Editing a minibinder against a DUF2383 domain-containing protein

The target is a DUF2383 domain-containing protein from Paracoccaceae.

Target sequence: MEPNPLHPTLDADPSPTEALSELHTRLLDTVAGFDKALEKAEPDFARIVRAFLDLHRDHANATGDMLARAGHDPGRDGSVFGTVNRGLVEVRSWFDRIDIEQMDALVQAEKHLLEAFDIAIASIADDQRKAALGAMRDAQIALMDQHCPPS

Starting binder sequence: PYYFNYFLIMILLENGAPGIDFSNLSEEVRRALVDSIAYYFGMPPEEVERILREGEDDPERVRRAFEPYLR

Structure prediction before any mutation:
Amino acid sequence: MEPNPLHPTLDADPSPTEALSELHTRLLDTVAGFDKALEKAEPDFARIVRAFLDLHRDHANATGDMLARAGHDPGRDGSVFGTVNRGLVEVRSWFDRIDIEQMDALVQAEKHLLEAFDIAIASIADDQRKAALGAMRDAQIALMDQHCPPS
Amino acid sequence: PYYFNYFLIMILLENGAPGIDFSNLSEEVRRALVDSIAYYFGMPPEEVERILREGEDDPERVRRAFEPYLR
Repeated sequence: MEPNPLHPTLDADPSPTEALSELHTRLLDTVAGFDKALEKAEPDFARIVRAFLDLHRDHANATGDMLARAGHDPGRDGSVFGTVNRGLVEVRSWFDRIDIEQMDALVQAEKHLLEAFDIAIASIADDQRKAALGAMRDAQIALMDQHCPPS
Repeated sequence: PYYFNYFLIMILLENGAPGIDFSNLSEEVRRALVDSIAYYFGMPPEEVERILREGEDDPERVRRAFEPYLR
């Protein structure tokens, strides 16, 4: 089995719980990162960043609920998101200008997240959970279509 | 483990990490940055760290080093 290039810490065939937990953790990282990006975004781009942030928050909550219903802790250990992500204060000067020029980076980050959805959907046999994750994935694609037109 | 978000990492690397004071980052933040990049691009962490240290004052060198991964 080939390694998963997007998630090198996972075995080639992640269990449903491993794949769902990885997706949830990536959603939490995305929420933290987009929240910081929103602070630095010029107003026109900020509206786009906020739309994605709101969606990712909803999806982070939904995937966390899926883990909790399966009897797994949805990543509330220690300081939530870890002190590492909160260390974004140290690096905030790196992001002085976040504007529409960074749309390509946003699109690549969204595609990276869609791959985590794909892995989780492929790993889960339960039709109800698979459909719920599929709906989240479709909502993300729709938001990308709305805001990320061809240039 | 939690990582820096991919969106922020892409922005940073596309610009060659300008304004990174890599040597003065706290050890925790430096490790998280290196580990995040290594995770997303499937690179050895020691190679990521080398690139960032050697290119601390040279954003173009950093951008070129990561360009194959950013496409």

Every structure and every effect on binding described here is computed rather than measured.

Problem 1. What does Asn5Ser, in the binder's opening loop, do to the starting design?

Solution. Asn5Ser is predicted to improve binding and is kept. Asparagine hydrogen-bonds to target Thr30 and lies against Gly33 and Phe34, whereas serine bonds to target Asp29. The binder shifts, and the backbone of its Tyr6 also bonds to Asp29, so the shorter side chain may allow a better fit.

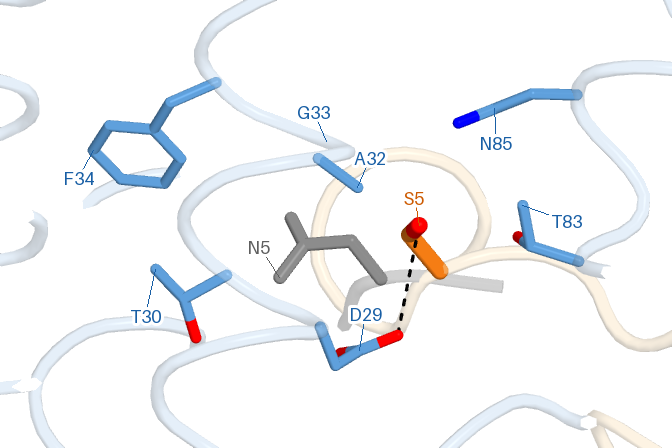
Asn5Ser, with the old side chain in gray, the new one in orange, and target residues including Asp29 and Thr30 in blue. These views use one predicted model apiece and draw its polar contacts as dashes; the text goes by what most predictions agree on, which may be fewer bonds.

Problem 2. How does Tyr6Asp, in the binder's first helix, compare with the best design so far?

Solution. Tyr6Asp is predicted to impair binding and is dropped. Aspartate still touches target Ala109 and His112, and adds a hydrogen bond to His112 and a salt bridge to Arg26. These gains may not repay losing the ring and stripping water from a charge.

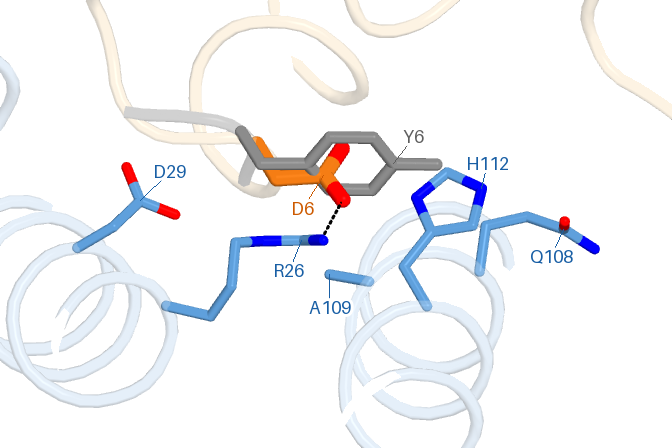
Tyr6Asp beside target Arg26, Ala109 and His112.

Problem 3. What follows when Tyr2Phe removes a hydroxyl from the binder's opening loop?

Solution. Predicted binding is about the same, so tyrosine stays. The ring keeps contact with target Thr83 but loses Val84, suggesting that neither that lost contact nor the hydroxyl contributes much.

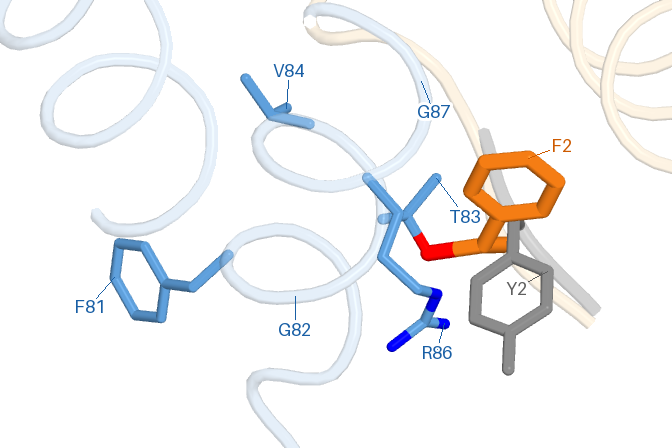
Tyr2Phe near target Thr83 and Val84.

Problem 4. How does Tyr3Val fare in the same loop?

Solution. This variant is predicted to impair binding and is set aside. Tyrosine touches target Leu6 and shares a backbone hydrogen bond with Val84. Valine instead rests against target Val84, Gly87 and Leu88, apparently a poor exchange.

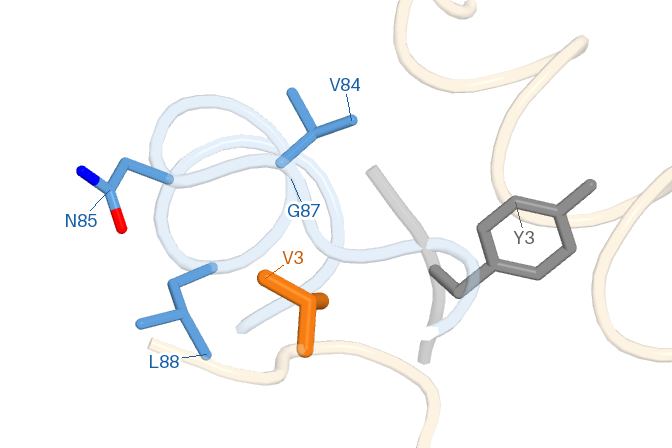
Tyr3Val near target Val84, Gly87 and Leu88, with the old binder overlaid on the new pose.

Problem 5. What is the effect of Leu33Trp in the binder's second helix?

Solution. Leu33Trp is predicted to impair binding, so leucine remains. Both side chains meet target Trp94, and tryptophan also reaches Val91 as the binder moves. The larger ring may be awkward to accommodate despite its extra contact.

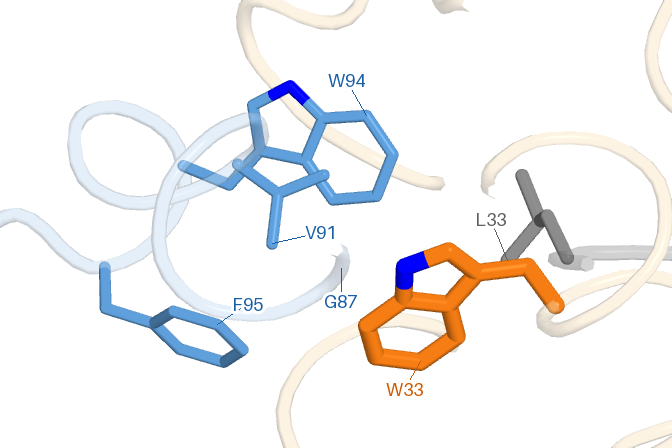
Leu33Trp with target Val91 and Trp94.

Problem 6. What does Gly19Gln do in the loop between the binder's helices?

Solution. It leaves predicted binding essentially unchanged and is not adopted. Glutamine, like glycine, only grazes target Trp94, so the position seems peripheral.

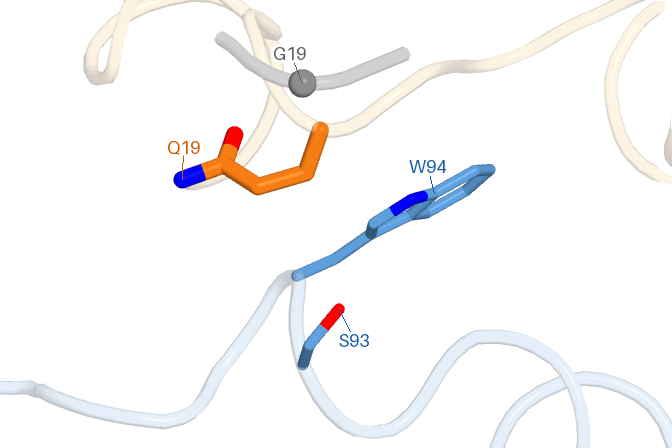
Gly19Gln near target Ser93 and Trp94.

Problem 7. What happens when Met10Arg puts a charge in the first helix?

Solution. The edit is predicted to improve binding and joins Asn5Ser in the best design so far. Arginine lies against target Ala105 and Gln108, just as methionine does. The binder shifts, bringing its opening loop against target Thr25 and Arg26. Attraction to nearby target Asp104 might help, but no salt bridge appears, and the contacts leave the cause open.

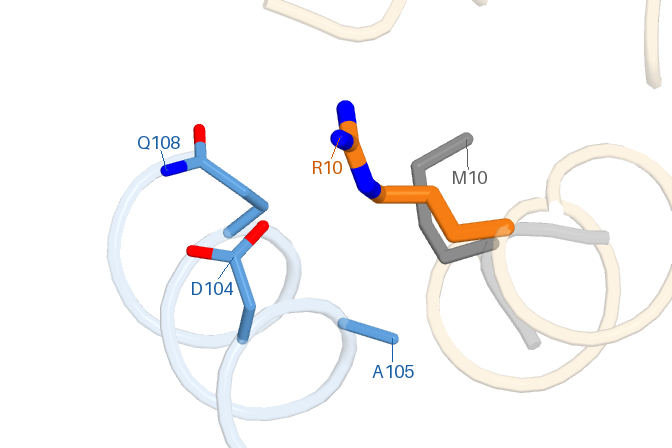
Met10Arg beside target Asp104, Ala105 and Gln108.

Problem 8. How does Tyr3His affect this updated design?

Solution. Tyr3His is predicted to impair binding and is discarded. Here tyrosine rests on target Arg26, with a backbone hydrogen bond to Asp29. Histidine loses both and merely brushes target Val84. The smaller ring may hold the loop less well.

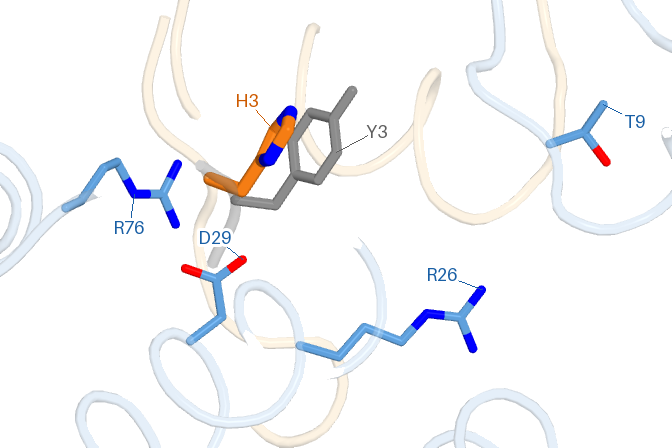
Tyr3His with target Arg26 and Asp29.

Problem 9. What comes of Leu8Phe in the first helix?

Solution. Phenylalanine is predicted to impair binding, and leucine stays. Leucine sits between target Gly33 and Phe95, while the ring leaves Gly33 for Val91 and Trp94, keeping Phe95. Bridging to Gly33 may matter more than added hydrophobic surface.

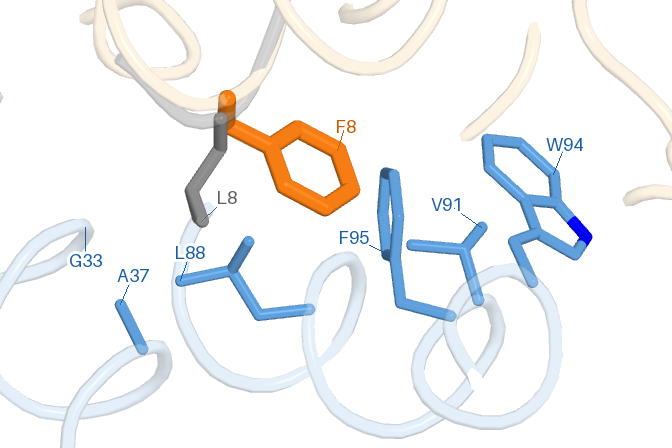
Leu8Phe among target Gly33, Val91, Trp94 and Phe95.

Problem 10. One helical turn along, what does Leu12Val do?

Solution. This edit is predicted to impair binding and is left out. Both residues touch target Trp94 and Phe95, so the contacts alone give no explanation. Valine's shorter reach or lower preference for helices could be responsible.

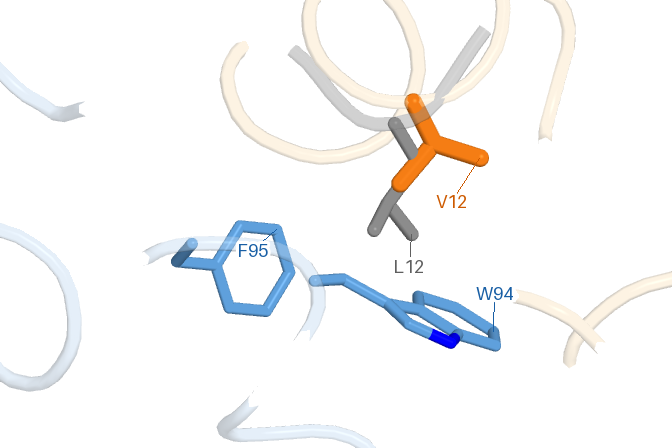
Leu12Val against target Trp94 and Phe95.

Problem 11. How does the design respond to Ala32Gly in its second helix?

Solution. Ala32Gly is predicted to impair binding, so alanine is retained. Its glancing touch on target Thr83 gives way to no lasting contact, and the opening loop loses contacts with target Thr25 and Arg26. Flexible glycine may loosen the helix.

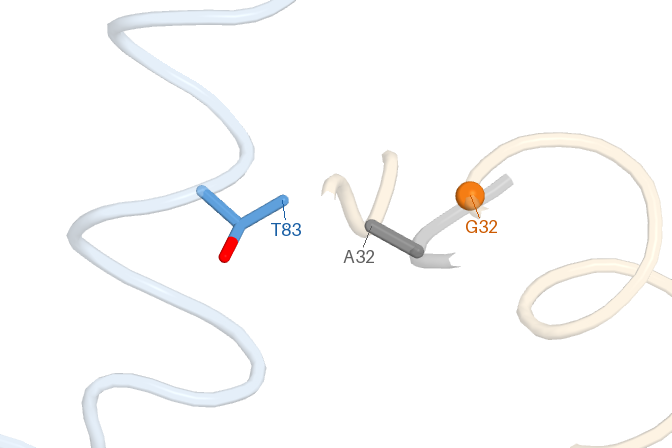
Ala32Gly near target Thr83.

Problem 12. What if Leu12Phe places a ring in the first helix?

Solution. The variant is predicted to impair binding and is dropped. Phenylalanine keeps leucine's contact with target Trp94 but loses Phe95, and the binder repositions. Together with the valine result, this suggests that leucine's size and shape suit the site.

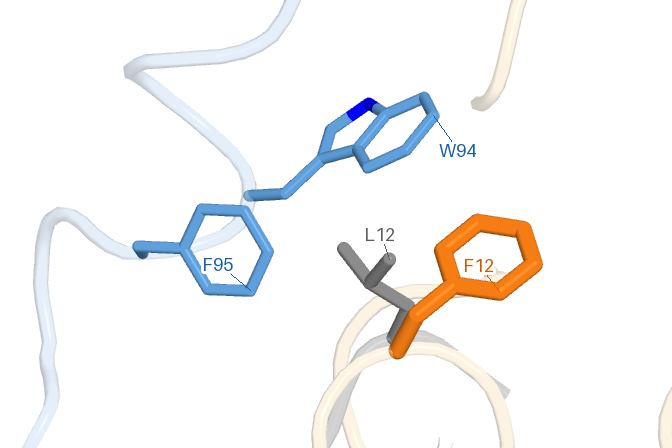
Leu12Phe beside target Trp94 and Phe95.

Problem 13. What results when Glu14Lys reverses a charge in the first helix?

Solution. Glu14Lys is predicted to improve binding and is carried forward with Asn5Ser and Met10Arg. Glutamate sits near the likewise negative target Asp104, whereas lysine hydrogen-bonds to the backbone of target Glu101. Relieved repulsion and the new bond plausibly outweigh losses elsewhere, including hydrogen bonds to target Thr83 and Arg26.

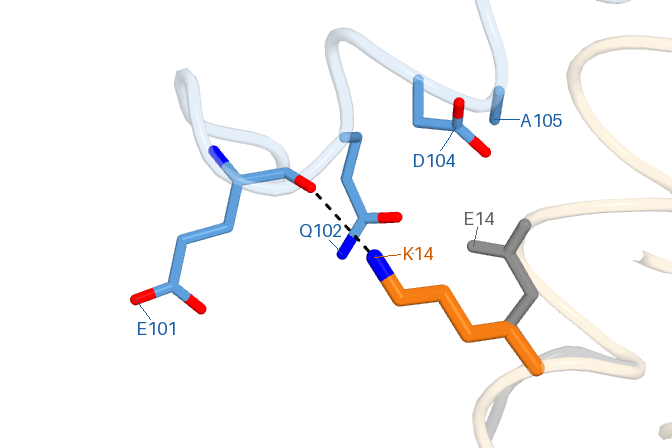
Glu14Lys with target Glu101 and Asp104.

Problem 14. How does Tyr3Leu compare with the best design so far?

Solution. Tyr3Leu is predicted to impair binding and is not kept. Tyrosine now only skims target Val84, while leucine makes a backbone hydrogen bond with target Val80. Binder Tyr39 loses target Thr9, but the contacts offer no clear explanation.

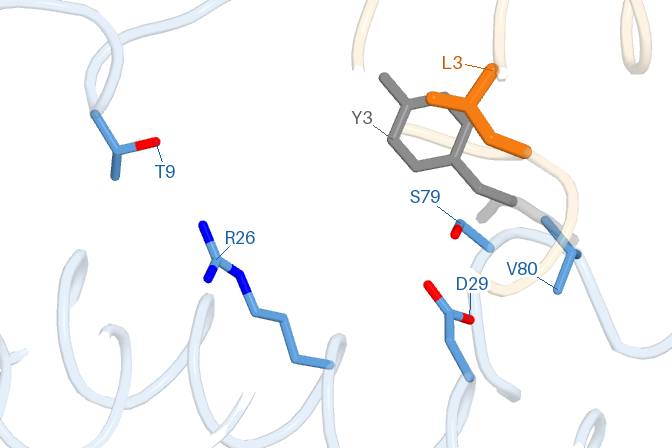
Tyr3Leu near target Thr9 and Val80.

Problem 15. What does a negative charge in the first helix, through Leu8Glu, bring?

Solution. Leu8Glu is predicted to impair binding and is set aside. Glutamate keeps target Phe95 and forms a salt bridge with Lys36, but the binder shifts and, as with phenylalanine, contact with target Gly33 is lost. A charge in these hydrophobic surroundings is probably costly too.

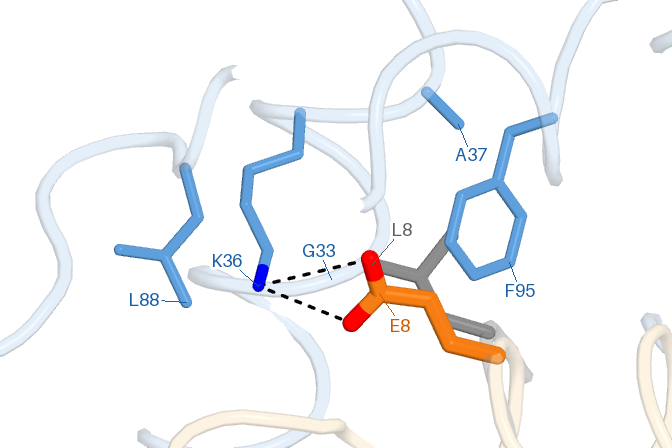
Leu8Glu among target Gly33, Lys36 and Phe95.

Problem 16. How does Tyr39Arg fare in the second helix?

Solution. Predicted binding hardly changes, so tyrosine remains. Either side chain touches target Thr9, although the binder moves, which suggests a tolerant position.

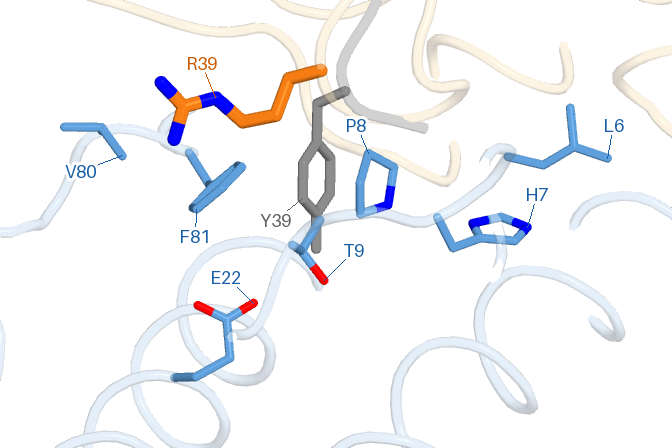
Tyr39Arg near target His7, Pro8, Thr9 and Glu22.

The best design overall combines Asn5Ser, Met10Arg and Glu14Lys. It is predicted to bind far better than the starting design, and its interface is modelled with confidence.

Final binder sequence: PYYFSYFLIRILLKNGAPGIDFSNLSEEVRRALVDSIAYYFGMPPEEVERILREGEDDPERVRRAFEPYLR

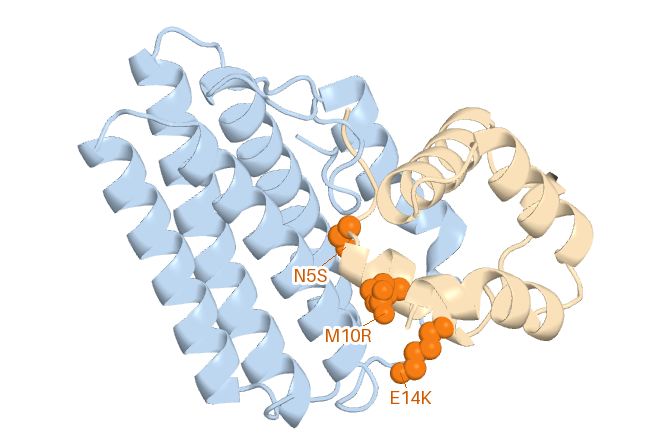
The final complex, with the target in pale blue, the binder in pale orange and the side chains that differ from the start as orange spheres.

The predictions favor a hydrophobic core on the binder's first helix. Binder Phe7 meets target Phe34, Ala37, Ala105, Leu106 and Ala109, and binder Ile11 meets target Phe95 and Gln102, though neither position is tested. Tyrosine is preferred over aspartate at 6, against target Ala109 and His112. Leucine is preferred at 8, spanning target Gly33 and Phe95, and at 12, against target Trp94 and Phe95. Binder Ile20, Leu25 and Leu33 also surround Trp94, while binder Ser26 hydrogen-bonds to target Glu90.

Around this core, the predictions favor a small polar serine at binder position 5, beside target Asp29, and positive side chains at 10 and 14, near the target's acidic Glu101 and Asp104. They also favor keeping binder Tyr3 and Ala32. They argue against aromatic bulk at 8, 12 or 33, a shorter side chain at 12, and acidic residues at 6 or 8, even when those form a salt bridge.